The target is a DUF1987 domain-containing protein from Bacteroidota.

Target sequence: MSDLKTSEKLVIEPTFTTPEIIFDPSNNRFFIGGNSYPENSLKFYSPVLAWLEQFVQRHTPRPEPLVLEVKLEYFNTSTAKVLLDLFRHFEALHEKGQPVQIRWVYLQEDTEMEDAGLDYQAAVKVPFELVPINDPEA

Starting nanobody (VHH), numbered sequentially along the chain: QVQLQESGGGLVQAGGSLRLSCKASGIIFRNYVMTWYRQAPGKERELVALILRFGRAKTVDSVKGRFTISRDNVQNTVYLEMNNLKPEDTAVYYCNAPRNFRDVEYWGQGTQVTVSS

Co-folded model of the target and the binder:
Amino acid sequence: MSDLKTSEKLVIEPTFTTPEIIFDPSNNRFFIGGNSYPENSLKFYSPVLAWLEQFVQRHTPRPEPLVLEVKLEYFNTSTAKVLLDLFRHFEALHEKGQPVQIRWVYLQEDTEMEDAGLDYQAAVKVPFELVPINDPEA
Amino acid sequence: QVQLQESGGGLVQAGGSLRLSCKASGIIFRNYVMTWYRQAPGKERELVALILRFGRAKTVDSVKGRFTISRDNVQNTVYLEMNNLKPEDTAVYYCNAPRNFRDVEYWGQGTQVTVSS
Repeated sequence: MSDLKTSEKLVIEPTFTTPEIIFDPSNNRFFIGGNSYPENSLKFYSPVLAWLEQFVQRHTPRPEPLVLEVKLEYFNTSTAKVLLDLFRHFEALHEKGQPVQIRWVYLQEDTEMEDAGLDYQAAVKVPFELVPINDPEA
Repeated sequence: QVQLQESGGGLVQAGGSLRLSCKASGIIFRNYVMTWYRQAPGKERELVALILRFGRAKTVDSVKGRFTISRDNVQNTVYLEMNNLKPEDTAVYYCNAPRNFRDVEYWGQGTQVTVSS
């Protein structure tokens, strides 16, 4: 007899090696930022993917676009695989009729991050915008 | 073919200073976050400091204000300036290039730092 609770909001605080994650449907805020090279990516990302799966299942489409902002400074191979899986959940929202956009935010000089963004843009079936910036924060 | 070579370790009195260096070869150094870890006898390896590809540095609280990490992308070298050393800083210090999404992780062989009281 377990108590299965669905959170309306997912918030994960950043560490040196793991990102900040804010998935807040009430305020239409969807954000991943910082660094992502956890020692155990499955352990770190499993609750994130589980939250998204339930959100997609229960979400009623609305006309306001749902915008995911991804602002990673560095990530490893296992994160790269998880990001694609995460984007597939946002594609599933789009297939249900929810307008969706993904914004890939990266330092203008960071050609490695730009190339990664172009690869994801080619691989996903929702609007995917590359957003170069000059300063990661003030 | 890839090599991370630490140097600059040694024996120093408490309150003293050391500068560790890690020279990288066989990688595109500017594309890596560079990290210093340390391991004391009988303890698990722990992160000490990291420096992002474009120069932003972070240090753990136990060494903040005493240790400074920096990098020279021309010399392919990362540094750890260690000041006001304490006996609890005694450890083998390892240079690390964490796995990125295009490549694998690399470790140096380590350099011993011993702080006597």

All structures and outcomes are computed, with each effect judged from a predicted interface and nothing measured in the laboratory.

## Trial 1

F101G + E105Q, both in the nanobody's CDR3, lowers predicted affinity relative to the starting design, which remains the parent. Phe101 lies against target Phe75, Asn76, Glu112 and Ala116 and shares a backbone hydrogen bond with Phe75, whereas Glu105 has no stable contact. The variant cannot be placed with confidence. Glycine removes the side chain and may loosen the loop, although its effect is not isolated.

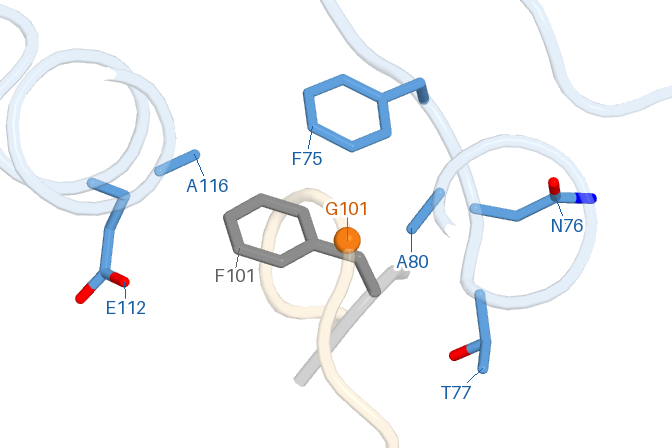
F101G beside target Phe75, Asn76, Glu112 and Ala116, with the old side chain in gray, the new residue in orange and target residues in blue. Dashes in these pictures mark polar contacts in a single prediction; a bond that most other predictions lack is treated as absent in the text.

## Trial 2

With R53V + T59A in CDR2, predicted affinity is lower. Arg53 forms a salt bridge with target Asp110, hydrogen-bonds to the Glu73 backbone and rests on Tyr74, while Thr59 only grazes target Phe16. No reliable pose emerges. Valine can supply neither of the polar interactions, making position 53 the likelier cause.

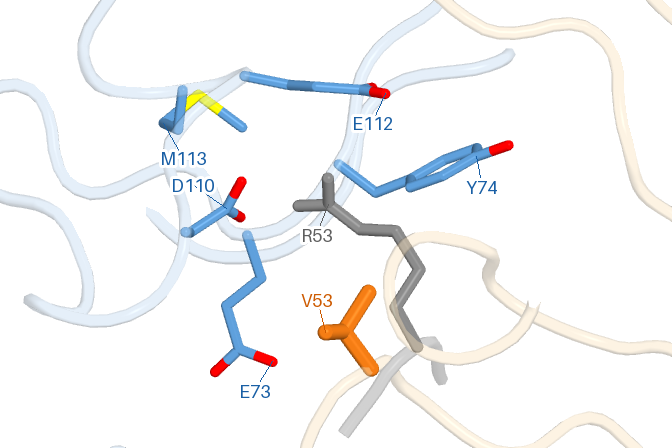
R53V near target Glu73, Tyr74 and Asp110.

## Trial 3

N31Y + P98Y + F101S gives higher predicted affinity, and the variant becomes the parent. In CDR1, Tyr31 contacts target Glu112 as Asn31 did. In CDR3, Pro98 touched target Tyr37 and bonded through its backbone to Tyr74; Tyr98 instead lies along Tyr74, Asn76 and Thr77 and hydrogen-bonds to the Thr77 backbone. Ser101 gives up the broad packing of phenylalanine but stays against target Glu112, bonding to it through its own backbone.

The pose also shifts. Binder Leu47 and Leu50 gain contact with target Tyr37, and binder Leu52 with target Tyr74. Binder Arg53 loses its contacts with Glu73 and Tyr74, and binder Asn100 its backbone bond to Thr77. Better coverage of the target's tyrosines may explain the gain, but no single substitution can be credited.

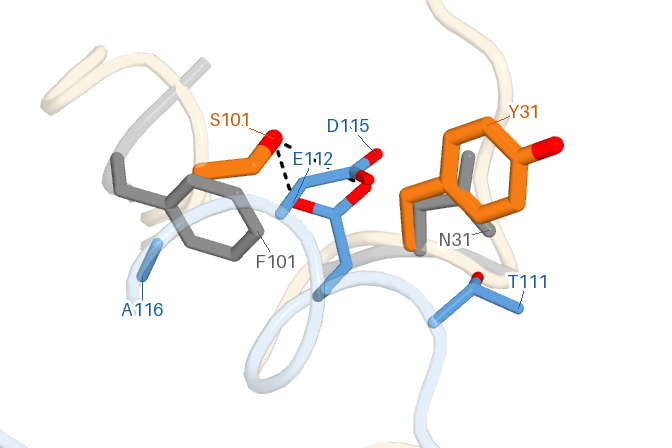
F101S and N31Y near target Glu112, Asp115 and Ala116, with the old binder superposed on the new pose.

## Trial 4

The CDR3 pair D103A + E105D makes predicted affinity much lower. Asp103 sits against target Thr77 and hydrogen-bonds to it, whereas Glu105 hardly reaches that residue. The variant's placement is uncertain, but alanine cannot make a side-chain hydrogen bond, which plausibly contributes.

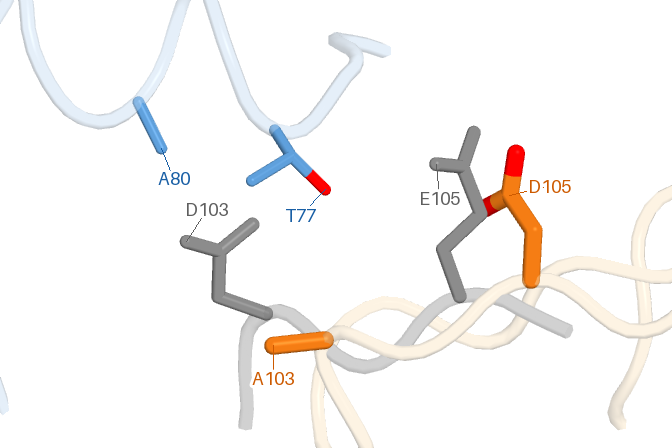
D103A and E105D beside target Thr77 and Ala80.

## Trial 5

After Y31D + Y98P, predicted affinity is far lower. Restoring proline removes the ring that spans target Tyr74, Asn76 and Thr77. Aspartate at binder position 31 introduces a negative charge where tyrosine met target Glu112. Lost packing and repulsion are both reasonable inferences, and there is no dependable pose to check them against.

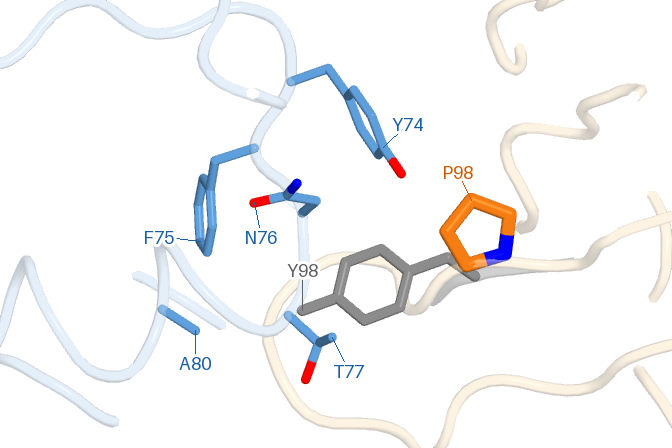
Y98P near target Tyr74, Asn76 and Thr77, with the variant superposed on the parent's pose.

## Trial 6

L50K + F54Y + K58S, all in CDR2, yields much lower predicted affinity. In the parent, Leu50 contacts target Tyr37, Phe54 contacts target Glu109 and Asp110, and Lys58 lies on target Phe16. The new contacts cannot be assigned. A charge in place of Leu50 and a short serine at 58 could each weaken packing on the target's rings, while the effect of the added hydroxyl at 54 is unclear.

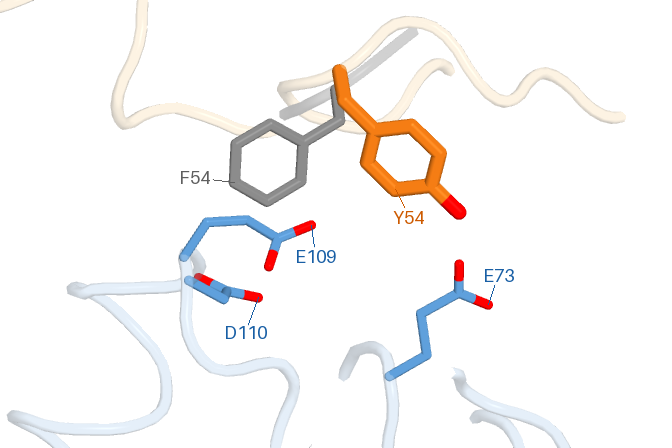
F54Y near target Glu73, Glu109 and Asp110, with the variant overlaid on the parent's pose.

## Trial 7

For D103T + E105D, predicted affinity is far below the parent's. Threonine can form hydrogen bonds, but its branched, neutral side chain may not meet target Thr77 as Asp103 does, and the complex is not confidently modelled. Because E105D also appears in trial 4, it could contribute to both results despite the marginal contact of Glu105.

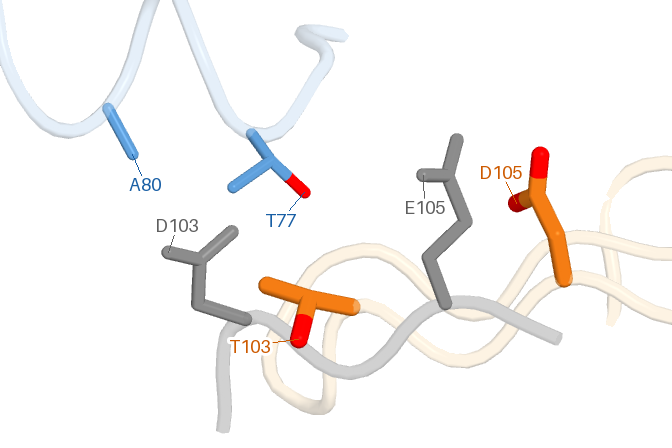
D103T and E105D beside target Thr77 and Ala80.

## Trial 8

L52P + R99Y + S101D sharply lowers predicted affinity. Leu52 in CDR2 rests on target Glu73 and Tyr74. In CDR3, Arg99 forms a salt bridge with target Glu112, which binder Ser101 also contacts. The variant has no well-defined pose. Removing a positive charge and adding a negative one probably suits this acidic patch poorly, and proline may distort CDR2.

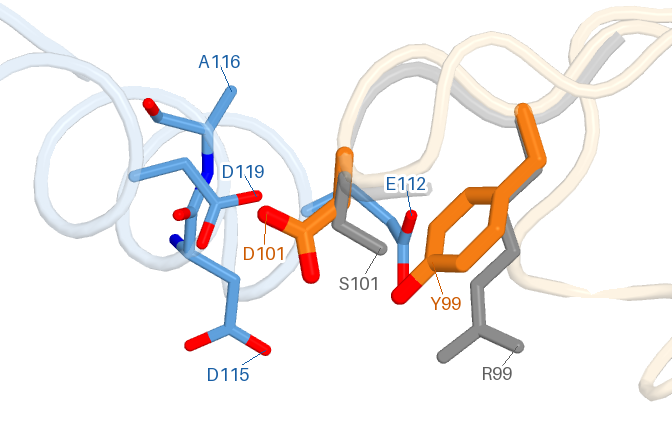
S101D and R99Y near target Glu112, Asp115 and Asp119, with the variant superposed on the parent's pose.

## Trial 9

V33T + L52H + R53L leaves predicted affinity much lower. Binder Val33, in CDR1, and Leu52 both press against target Tyr74, while binder Arg53 pairs with Asp110 and touches Glu112. The substitutions make the partners of Tyr74 more polar and remove the charge facing Asp110. Either change could matter, although the resulting geometry is unresolved.

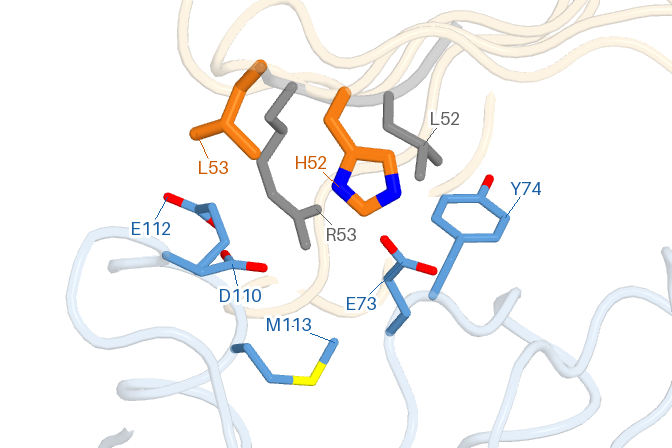
L52H and R53L near target Glu73, Tyr74, Asp110 and Glu112.

## Trial 10

With V33M + N100I, predicted affinity drops steeply. Asn100 in CDR3 fits against target Tyr74, Phe75 and Met113 and hydrogen-bonds to the Phe75 backbone. Isoleucine has no polar side-chain group, and methionine may be too long for the space Val33 fills beside target Tyr74. Neither explanation can be confirmed without a reliable pose.

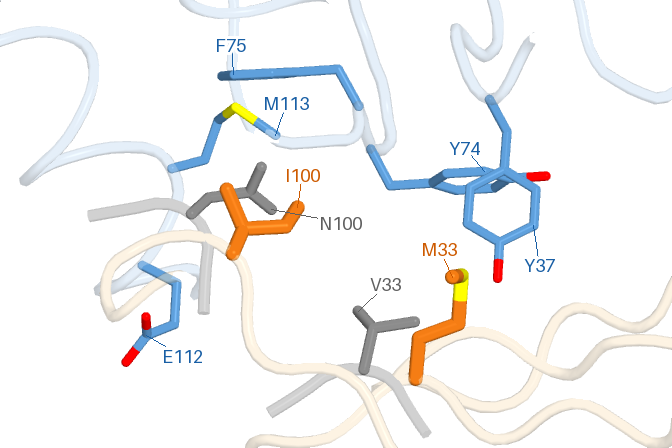
N100I and V33M among target Tyr37, Tyr74, Phe75 and Met113.

## Trial 11

The CDR2 substitutions L50F + R56K + T59I give far lower predicted affinity. Leu50 meets target Tyr37, Arg56 forms a salt bridge with target Glu73, and Thr59 brushes target Phe16. The variant is not placed with any certainty. Since position 50 stays hydrophobic and 56 stays positive, side-chain shape may matter here, though an effect of Ile59 cannot be excluded.

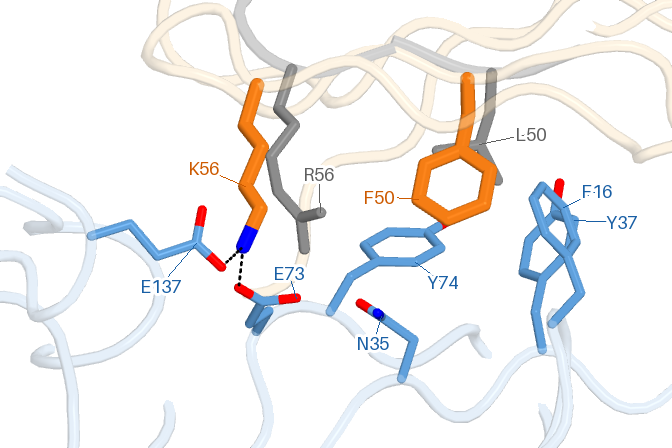
R56K and L50F near target Phe16, Tyr37 and Glu73.

## Trial 12

R56Y + Y98K greatly lowers predicted affinity. Tyrosine at 56 cannot keep the salt bridge to target Glu73. Lysine at 98 offers a flexible, charged chain where a flat ring covered target Tyr74, Asn76 and Thr77. Both losses may count, but the new contacts are undetermined.

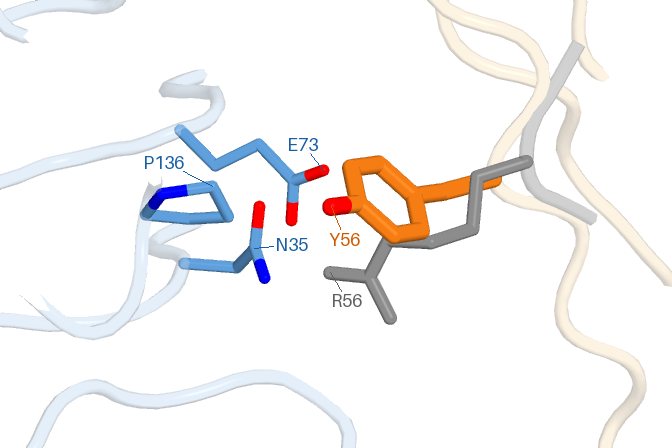
R56Y near target Asn35, Glu73 and Pro136, with the variant overlaid on the parent's pose.

## Trial 13

For R56L + Y98T, predicted affinity is much lower. Leucine has no charge to offer target Glu73, and threonine is probably too short to span target Tyr74 to Thr77 as Tyr98 does. No trustworthy pose results, and the two positions again cannot be separated.

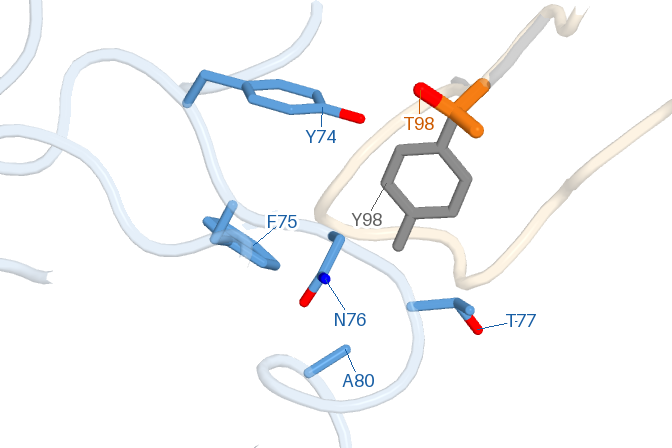
Y98T near target Tyr74, Asn76 and Thr77, with the variant superposed on the parent's pose.

## Trial 14

V33I + D103S brings a large fall in predicted affinity. Isoleucine adds bulk where Val33 meets target Tyr74, and serine shortens and neutralizes the side chain that bonds to target Thr77. The binding geometry is uncertain, so crowding and loss of the Asp103 bond both remain possible causes.

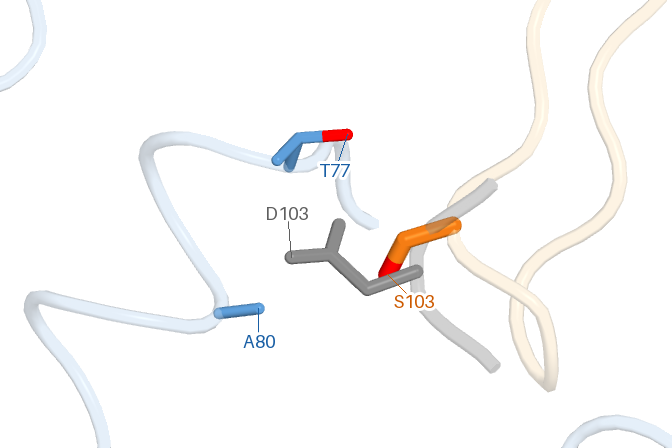
D103S beside target Thr77 and Ala80.

## Trial 15

With the adjacent CDR3 substitutions Y98M + R99T, predicted affinity is far lower. Methionine is hydrophobic but lacks the ring and hydroxyl that Tyr98 presents to target Tyr74, Asn76 and Thr77. Threonine cannot replace the salt bridge from Arg99 to target Glu112. Either loss might explain why the model finds no convincing pose.

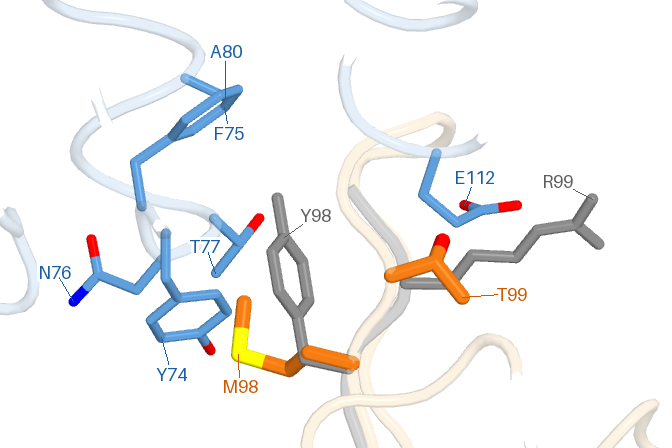
Y98M and R99T near target Tyr74, Thr77 and Glu112, with the variant overlaid on the parent's pose.

## Trial 16

Y31K + F54S makes predicted affinity much higher, and this variant becomes the parent. Lys31 in CDR1 keeps the contact that tyrosine made with target Glu112. Ser54 in CDR2 has no persistent contact, whereas Phe54 lay against target Glu109 and Asp110. Elsewhere, backbone hydrogen bonds appear from binder Leu47 to target Glu39 and from binder Arg102 to target Asp119.

Lysine may complement the acidic surface, although it forms no modelled salt bridge, and removing the phenyl ring may leave the target's carboxylates better solvated. The local contacts alone do not explain so large a gain, and neither substitution is tested separately.

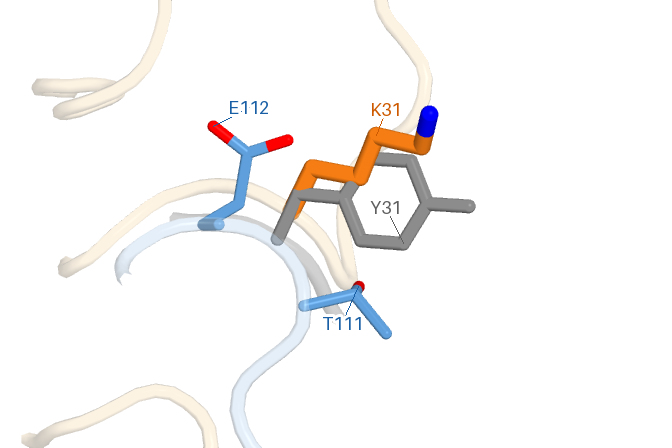
Y31K beside target Thr111 and Glu112.

## Trial 17

K58M + D103I results in far lower predicted affinity, and the parent is retained. Lys58 in CDR2 lies on target Phe16 and forms a salt bridge with Glu73, while Asp103 in CDR3 still bonds to target Thr77. The variant cannot be positioned reliably. Its nonpolar side chains might preserve some packing but can make neither polar interaction.

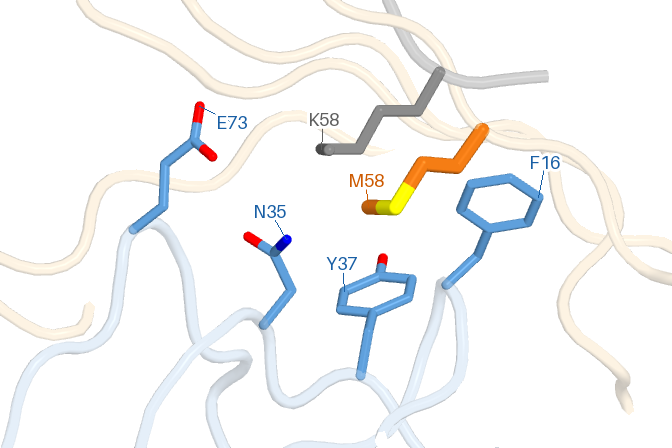
K58M near target Phe16, Tyr37 and Glu73.

## Overall design and target preferences

The best design comes from trial 16. It carries N31K + F54S + P98Y + F101S relative to the start, with much higher predicted affinity and a confidently modelled interface.

Final sequence: QVQLQESGGGLVQAGGSLRLSCKASGIIFRKYVMTWYRQAPGKERELVALILRSGRAKTVDSVKGRFTISRDNVQNTVYLEMNNLKPEDTAVYYCNAYRNSRDVEYWGQGTQVTVSS

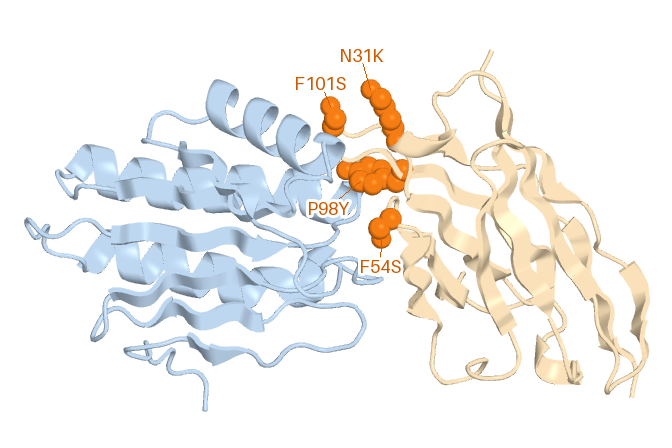
The whole final complex, with the target in pale blue, the binder in pale orange and side chains that differ from the start as orange spheres.

The predictions favor a binder that covers the target's aromatic residues with closely fitted side chains. Binder Val33, Leu52 and Tyr98 gather around target Tyr74, and binder Leu47 and Leu50 meet target Tyr37. Framework Leu47 and Val60 join Lys58 on target Phe16. Tyrosine appears preferred at 98, since variants containing proline, lysine, threonine or methionine there all fare worse.

Around this core, the predictions favor positive charge facing the target's acidic residues: binder Arg56 and Lys58 at Glu73, Arg53 at Asp110, and Arg99 and Lys31 at Glu112. They also favor short polar side chains in CDR3, with Asn100 bonding to the backbone of target Phe75 and Asp103 to target Thr77. Serine is accommodated at binder positions 54 and 101, so neither needs a ring in this design.

The changes to avoid, by these predictions, are removing the salt bridges, placing acidic residues near target Glu112, replacing the hydrogen-bonding side chains at 100 and 103, and altering size or polarity at 33, 50 and 52. Every trial combines substitutions, so each preference at a single position remains an inference.